# Antibody Fv variants against a TGS domain-containing protein

The target, from a TGS domain-containing protein of Desulfuromonadia: MQVRVKLVGVFKIDRFRQEMCDYPEGITVMEVARQLGLSEKILGIALINGVHSGFDSILQDGDDLTLMPILEGG

The starting Fv: VH: EVQLVESGGGLVQPGGSLRLSCSASGFSFKIFYMHWVRQVPGKGLVWISFTSGSGDETAYADSVRGRFIISRDNAKNTLYLEMNNLRGEDTAVYYCARYNDIDHDWGQGTLVTVSS VL: DIQLTQSPDSLAVSLGERATINCKSSQSVYSEDVKLNLLNWYQQRPGQPPRLLIHWGSRRASGVPDRFSGSGFGTDFTLTITSLQAEDVAIYYCQQFLSYPMTFGQGTKLEIK

Folding the sequences together gives this model.
Amino acid sequence: MQVRVKLVGVFKIDRFRQEMCDYPEGITVMEVARQLGLSEKILGIALINGVHSGFDSILQDGDDLTLMPILEGG
Amino acid sequence: EVQLVESGGGLVQPGGSLRLSCSASGFSFKIFYMHWVRQVPGKGLVWISFTSGSGDETAYADSVRGRFIISRDNAKNTLYLEMNNLRGEDTAVYYCARYNDIDHDWGQGTLVTVSS
Amino acid sequence: DIQLTQSPDSLAVSLGERATINCKSSQSVYSEDVKLNLLNWYQQRPGQPPRLLIHWGSRRASGVPDRFSGSGFGTDFTLTITSLQAEDVAIYYCQQFLSYPMTFGQGTKLEIK
Repeated sequence: MQVRVKLVGVFKIDRFRQEMCDYPEGITVMEVARQLGLSEKILGIALINGVHSGFDSILQDGDDLTLMPILEGG
Repeated sequence: EVQLVESGGGLVQPGGSLRLSCSASGFSFKIFYMHWVRQVPGKGLVWISFTSGSGDETAYADSVRGRFIISRDNAKNTLYLEMNNLRGEDTAVYYCARYNDIDHDWGQGTLVTVSS
Repeated sequence: DIQLTQSPDSLAVSLGERATINCKSSQSVYSEDVKLNLLNWYQQRPGQPPRLLIHWGSRRASGVPDRFSGSGFGTDFTLTITSLQAEDVAIYYCQQFLSYPMTFGQGTKLEIK
């Protein structure tokens, strides 16, 4: 399935700012973050289609996912 | 889990050509910028080149621009460095590397020796 | 280009003692966009690839012992190794990734006295 992934802050360094990514059906936000190699210690905020979402949320085909770090919360 | 394995190094004469490969596994290769960094035996680390995840953006250190060509094949999870018009100063261990915000991954390196 | 100059080029330190390695950049490596210093420290033992010790100037990488610490801001950075161990014999490099070309310090060789 296709998800549009946007990375903010340090997450975009040597990755991308925004890309269409292919993932297995049923993948969670946290599993996407792990595939991107993002540190859970600084993974702060996830937005699915502009709405604040938990990291255990399951992504759907065509979703827009934004991932932002929070460094003071790490 | 993450592995980067360089190959293709060897002995080559000045003016010759060589193609290095870096086989990647354990991560989604097509997402990440990939880099070549070299180290002359007994000397420091010198960045050579990068390519973006898609391969559409590349950059080179001045010392290799016009002679070296970085490329990638995302279907094969492989990074390449084509080295042309080799000189003695190109003698080095060549590493492929991936920057990750909490860990950086480096291969073991492949030695290129440019000698008569 | 951002140039990084380390000092000293080499040092010898007794086991259990403290080693201090400095890195000075020709321009600030602080990013206003991400609010971090984009400066790394690497350890390279003989015959091995570099290993990340410190990222963002001060944060230890995974599996790095507490005796390693980084500090500094902007143009001046320090790697400190307390309670020096035999396995700490290596060459240490600072590296900036604020801008391309990425650049490394010339390296500091650490030996046991």

Binder residues are marked HC (heavy chain) or LC (light chain), and unmarked residues belong to the target. Numbering runs sequentially along each chain. The site consists mainly of two target stretches, G9 to F16 and L36 to I42. The HC loops meet the charged pair D14 and R15, while the LC covers nonpolar V10, I13 and I42.

All structures, and all verdicts on whether a replacement strengthens, weakens or maintains binding, are computed rather than measured. Each mutant is compared with the working design, the best so far.

## HC CDR3 and the LC loops

I to Y at HC position 102 is predicted to bind worse. The isoleucine rests against target S39. The tyrosine mutant cannot be placed reliably, so contacts offer no explanation.

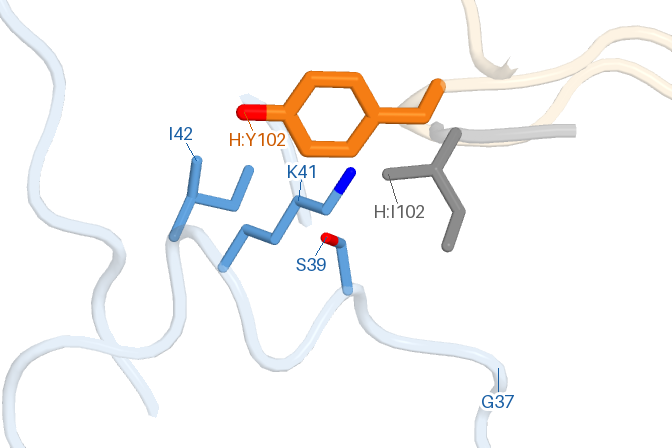
I to Y at HC position 102, with the old side chain gray, the new one orange, and target G37, S39, K41 and I42 blue. These views use one predicted model apiece and draw its polar contacts as dashes; some don't hold up in repeat predictions, and the text doesn't count them.

S to R at LC position 99 is predicted to be neutral. Neither side chain engages the target consistently from this CDR3 position, and serine stays.

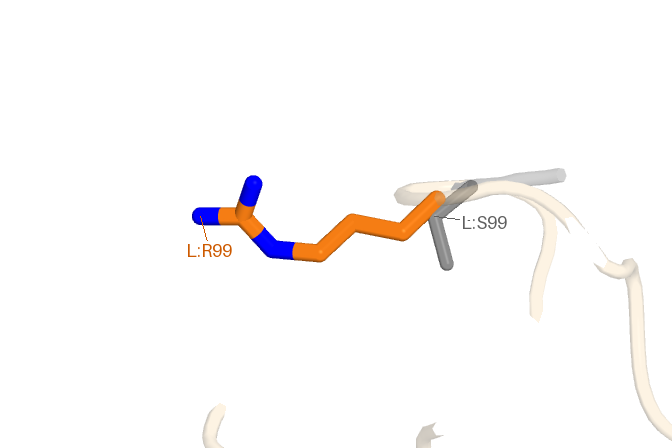
S to R at LC position 99, with no target residue near enough to draw.

N to Y at HC position 100 underperforms in silico. The asparagine hydrogen-bonds to target R15 and the G37 backbone. A bulky ring may not fit this polar spot, though the mutant's pose is too uncertain to tell.

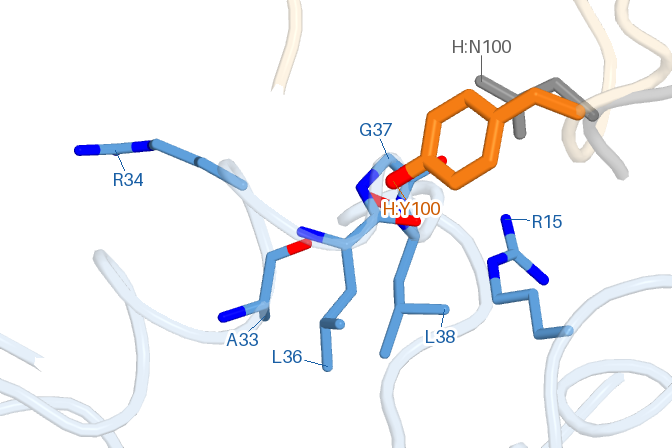
N to Y at HC position 100, overlaid on the earlier pose near target R15, L36, G37 and L38.

L to A at LC position 36 is predicted to be harmless. The CDR1 leucine leans on target L71, whereas alanine only grazes V10, and HC I31 loses contact with F16. These contacts appear dispensable, but with no gain the leucine stays.

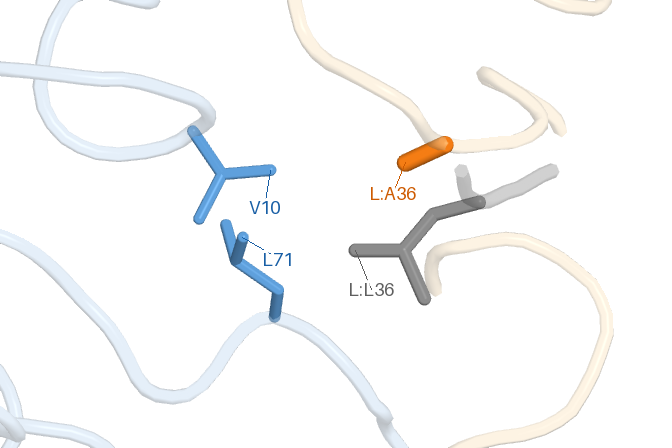
L to A at LC position 36, with target V10 and L71.

M to R at LC position 102 is predicted to bind better. Methionine hardly reaches target D14, while arginine forms a salt bridge with it. A long, positive side chain in CDR3 probably suits this carboxylate, and the replacement enters the working design.

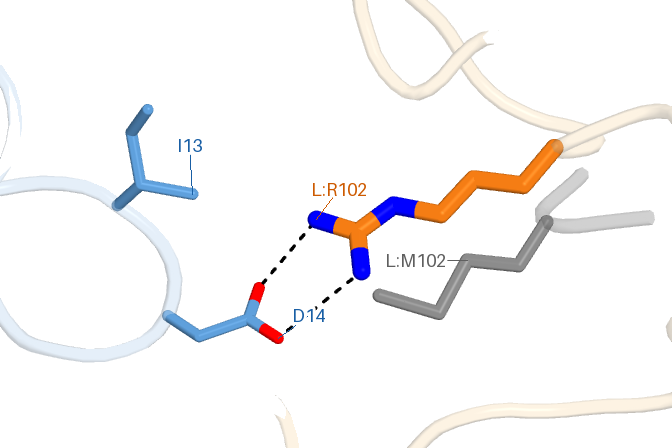
M to R at LC position 102, with target I13 and D14.

## HC CDR1 and the surface around target L36

I to Y at HC position 31 is predicted to be beneficial and is carried forward. Isoleucine touches target R15 and L36; tyrosine keeps L36 and trades R15 for F16 and C21. The larger ring plausibly covers this nonpolar patch more fully. Its neighbours adjust too: HC F32 gains L36, HC D101 shifts from F11 to V10, and HC Y99 leaves I13 and D14.

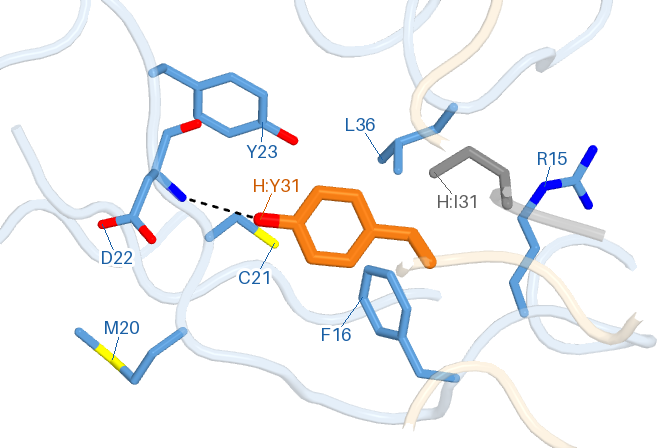
I to Y at HC position 31, with target R15, F16, C21, D22 and L36.

S to T at HC position 28, together with K to G at LC position 35, is predicted to bind far worse. Threonine turns a faint contact with target Q35 into a hydrogen bond to its backbone, and neither LC residue has a lasting target contact. Elsewhere, HC N100 loses D14 and HC D101 loses I13. Glycine might loosen LC CDR1, but the two effects cannot be separated.

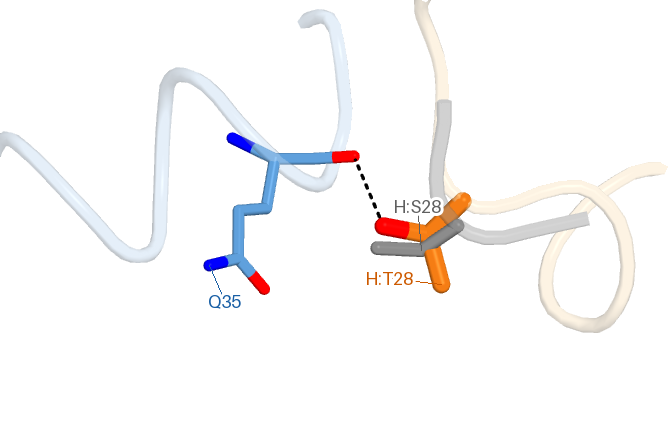
S to T at HC position 28, with target Q35.

Y to F at HC position 31 is predicted to be deleterious. The ring now lies against target Q35 and L36, giving up F16 and C21. HC F32 also loses R15, and new HC D101 contacts with F11, S39 and I42 do not appear to compensate. Only the hydroxyl is removed, which suggests that it helps seat the ring.

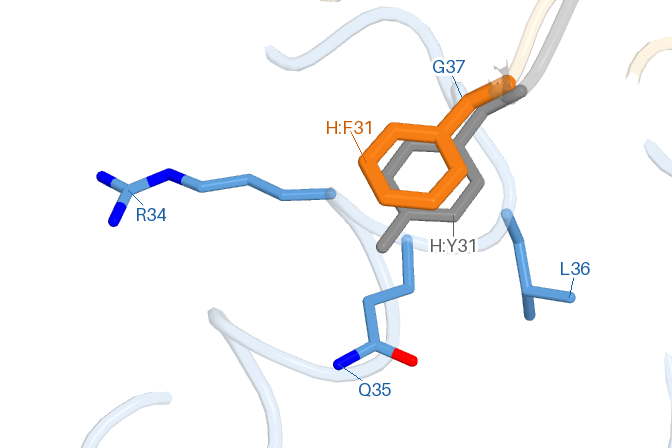
Y to F at HC position 31, with the old binder overlaid on the new pose near target R34, Q35, L36 and G37.

## HC CDR3, LC CDR2 and the loop around target S39

I to Y at HC position 102, paired with R to N at LC position 59, outperforms the working design in silico. Both replacements are carried forward. The isoleucine touches target F11 in this background, whereas tyrosine lies along G37, L38 and S39 and hydrogen-bonds to the backbone of L38 and E40. HC D101 gains a main-chain hydrogen bond with G37.

On the LC, arginine only brushes target I42, and asparagine has no persistent partner. Tyrosine alone fares worse in the starting design, so the difference may come from LC N59 or from the replacements adopted in between.

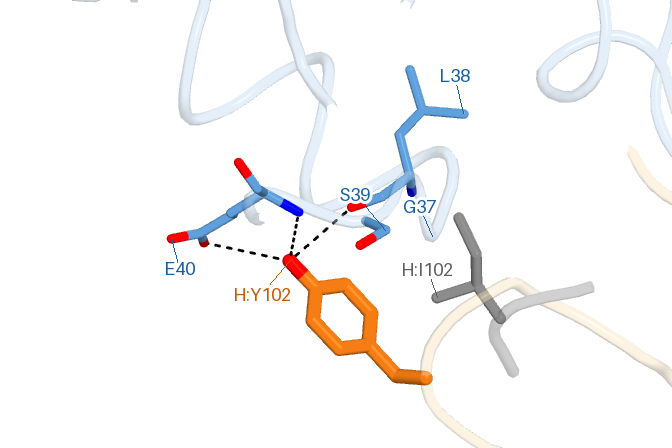
I to Y at HC position 102, with the old binder overlaid on the new pose near target G37, L38, S39 and E40.

D to P at HC position 101 is predicted to be harmful. Aspartate forms a salt bridge with target R15 and hydrogen-bonds to the backbone of G37 and S39, while proline merely skims R15. Proline has neither a charge nor a backbone NH, which probably explains the loss. The links from HC K30 and HC Y31 to target D22 also disappear.

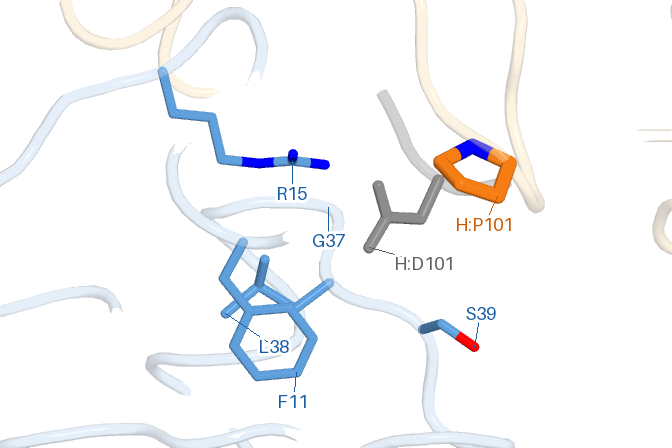
D to P at HC position 101, with target F11, R15, G37, L38 and S39.

Combining S to Q at HC position 28 with W to L at LC position 56 gives a mutant predicted to bind worse. Glutamine swaps a marginal contact with target Q35 for a hydrogen bond to the D22 backbone. Tryptophan spans V10, S39 and I42, but leucine reaches only V10, and HC Y31 loses L36. The reduced nonpolar cover is a plausible cause, although neither replacement is tested alone.

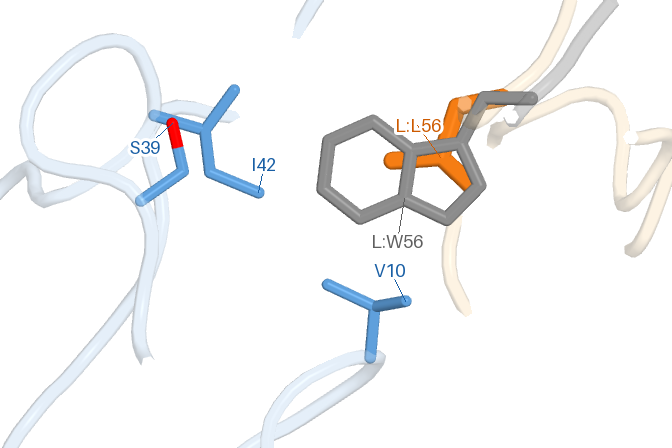
W to L at LC position 56, with target V10, S39 and I42.

Y to F at HC position 99 is predicted to be neutral, and tyrosine stays. The ring's contact with target D14 fades. HC D101 loses its hydrogen bond to G37 while HC N100 gains bonds to R15 and G37, so the changes may offset each other.

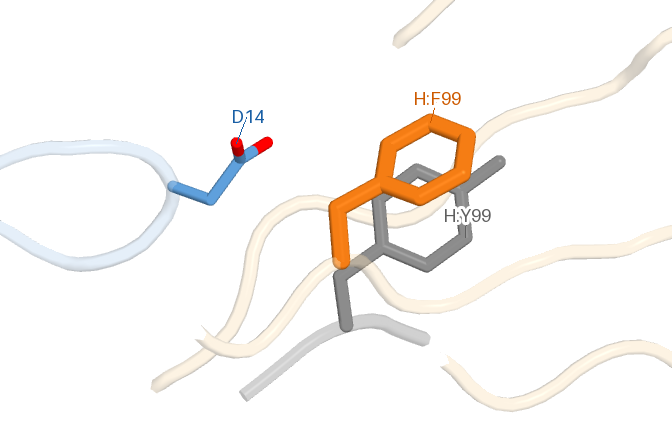
Y to F at HC position 99, with target D14.

Y to L at HC position 102 underperforms in silico. Leucine sits against target S39 and K41, without tyrosine's contacts at G37 and L38 or its backbone hydrogen bonds. HC CDR1 also lets go of D22. The move away from G37 and L38 may account for part of the cost.

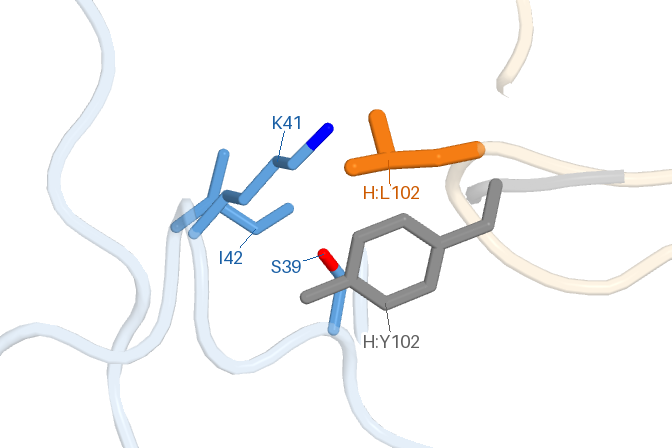
Y to L at HC position 102, with the old binder overlaid on the new pose near target S39, K41 and I42.

Y to I at HC position 102 is predicted to be helpful, returning the starting residue to the working design. Isoleucine nestles against target G37 and L38 without tyrosine's hydrogen bonds, so fit seems to matter more here than polar bonding. This design differs from the one that first carried HC Y31 only by LC N59. That points to R to N at LC position 59 as the useful half of the earlier pair, though no direct contact explains why.

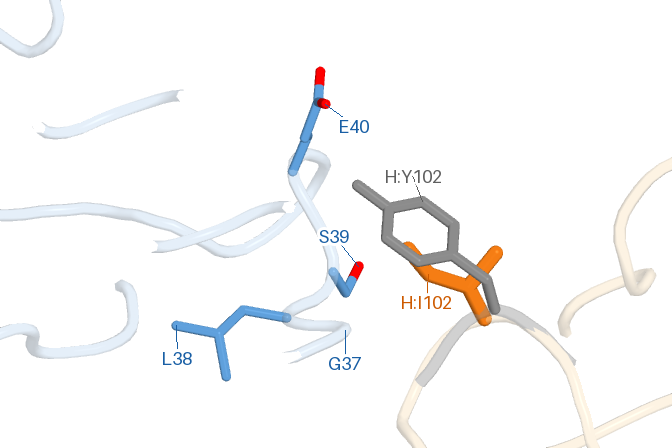
Y to I at HC position 102, with target G37, L38, S39 and E40.

With I to S at HC position 102, the Fv is predicted to bind far worse. Close contact with target G37 and L38 gives way to glancing touches on them and on S39. Serine is probably too small and polar to fill the space.

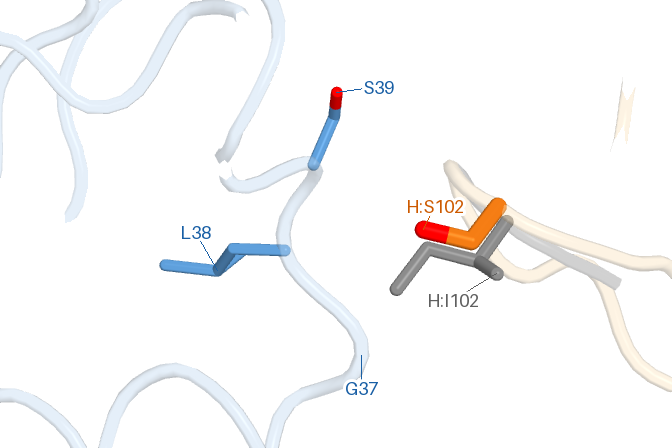
I to S at HC position 102, with target G37, L38 and S39.

## The HC residues around target R15

F to N at HC position 32 is predicted to be strongly deleterious. The CDR1 phenylalanine lies against target R15 and L36. Asparagine stays in contact with R15 and hydrogen-bonds to it and to the L36 backbone, but the loop's links to D22 are lost. The new bonds seem a poor substitute for a flat ring against arginine and leucine.

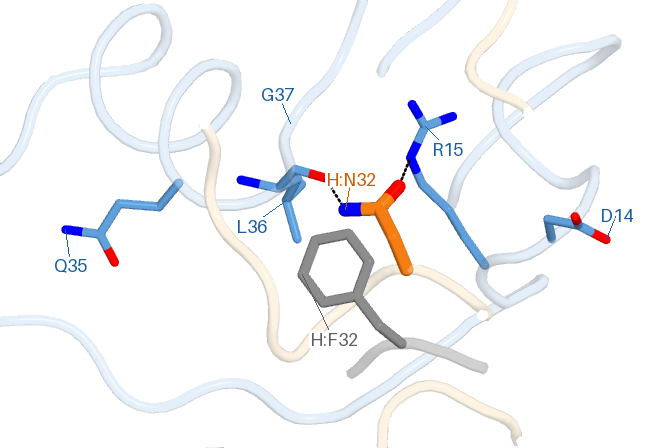
F to N at HC position 32, with target D14, R15, Q35, L36 and G37.

D to N at HC position 101 underperforms by a wide margin in silico. The salt bridge with target R15 becomes a hydrogen bond, and the residue leaves G37, L38 and S39 for I42 and the V10 backbone. HC CDR1 again loses D22. Because the two side chains are nearly the same size, the negative charge is the likely requirement.

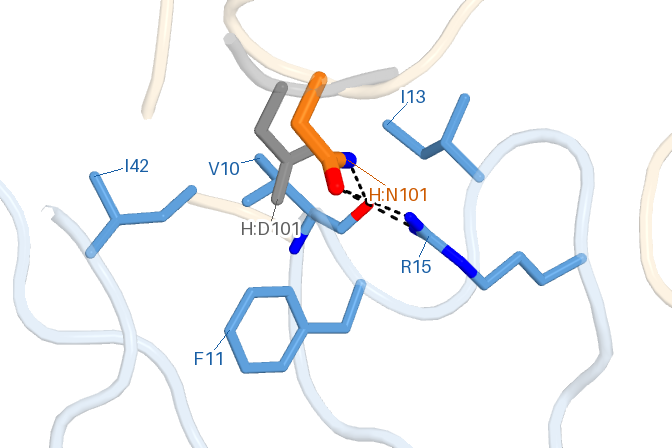
D to N at HC position 101, with the old binder overlaid on the new pose near target V10, F11, I13, R15 and I42.

D to I at HC position 101 is predicted to be very harmful. Isoleucine settles among target V10, F11, R15 and I42, but forms neither the salt bridge nor the bonds to G37 and S39. Nonpolar contact apparently cannot replace those interactions, in line with the proline and asparagine results.

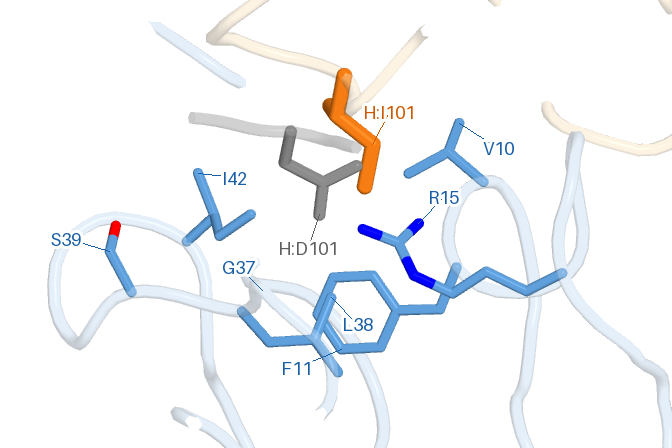
D to I at HC position 101, with target V10, F11, R15, G37, S39 and I42.

## The whole interface

The best design of the series: VH: EVQLVESGGGLVQPGGSLRLSCSASGFSFKYFYMHWVRQVPGKGLVWISFTSGSGDETAYADSVRGRFIISRDNAKNTLYLEMNNLRGEDTAVYYCARYNDIDHDWGQGTLVTVSS VL: DIQLTQSPDSLAVSLGERATINCKSSQSVYSEDVKLNLLNWYQQRPGQPPRLLIHWGSNRASGVPDRFSGSGFGTDFTLTITSLQAEDVAIYYCQQFLSYPRTFGQGTKLEIK

It carries I to Y at HC position 31, R to N at LC position 59 and M to R at LC position 102. It is predicted to bind far better than the start, and its interface is modelled with confidence.

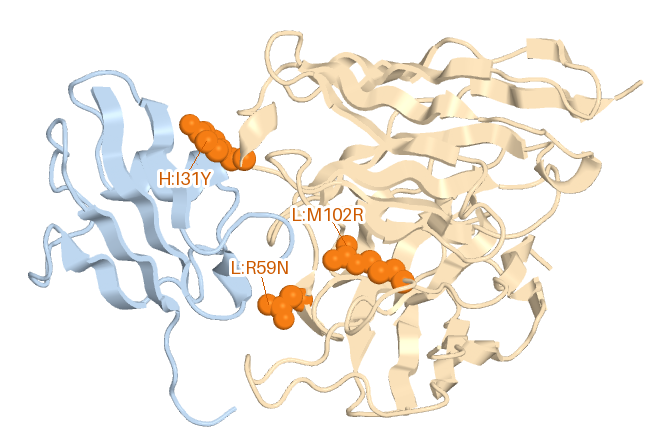
The final complex, with the target pale blue, the binder pale orange and side chains that differ from the start as orange spheres.

The predictions favor opposite charges for the target's charged pair: arginine at LC position 102 for D14 and aspartate at HC position 101 for R15. Around them they favor rings, with HC Y31 on F16 and C21, HC F32 on R15 and L36, and, less certainly, LC W56 across V10, S39 and I42. At target G37 and L38, isoleucine is the preferred residue of those tried at HC position 102, with asparagine kept at HC position 100. Asparagine is also favored over arginine at LC position 59, probably through an indirect effect.

LC positions 36 and 99 and HC position 99 tolerate the replacements tried. The predictions argue against removing the charge of HC D101, the ring of HC F32 or the hydroxyl of HC Y31, and against shrinking HC I102 to serine. An added hydrogen bond does not by itself signal better predicted binding at this site.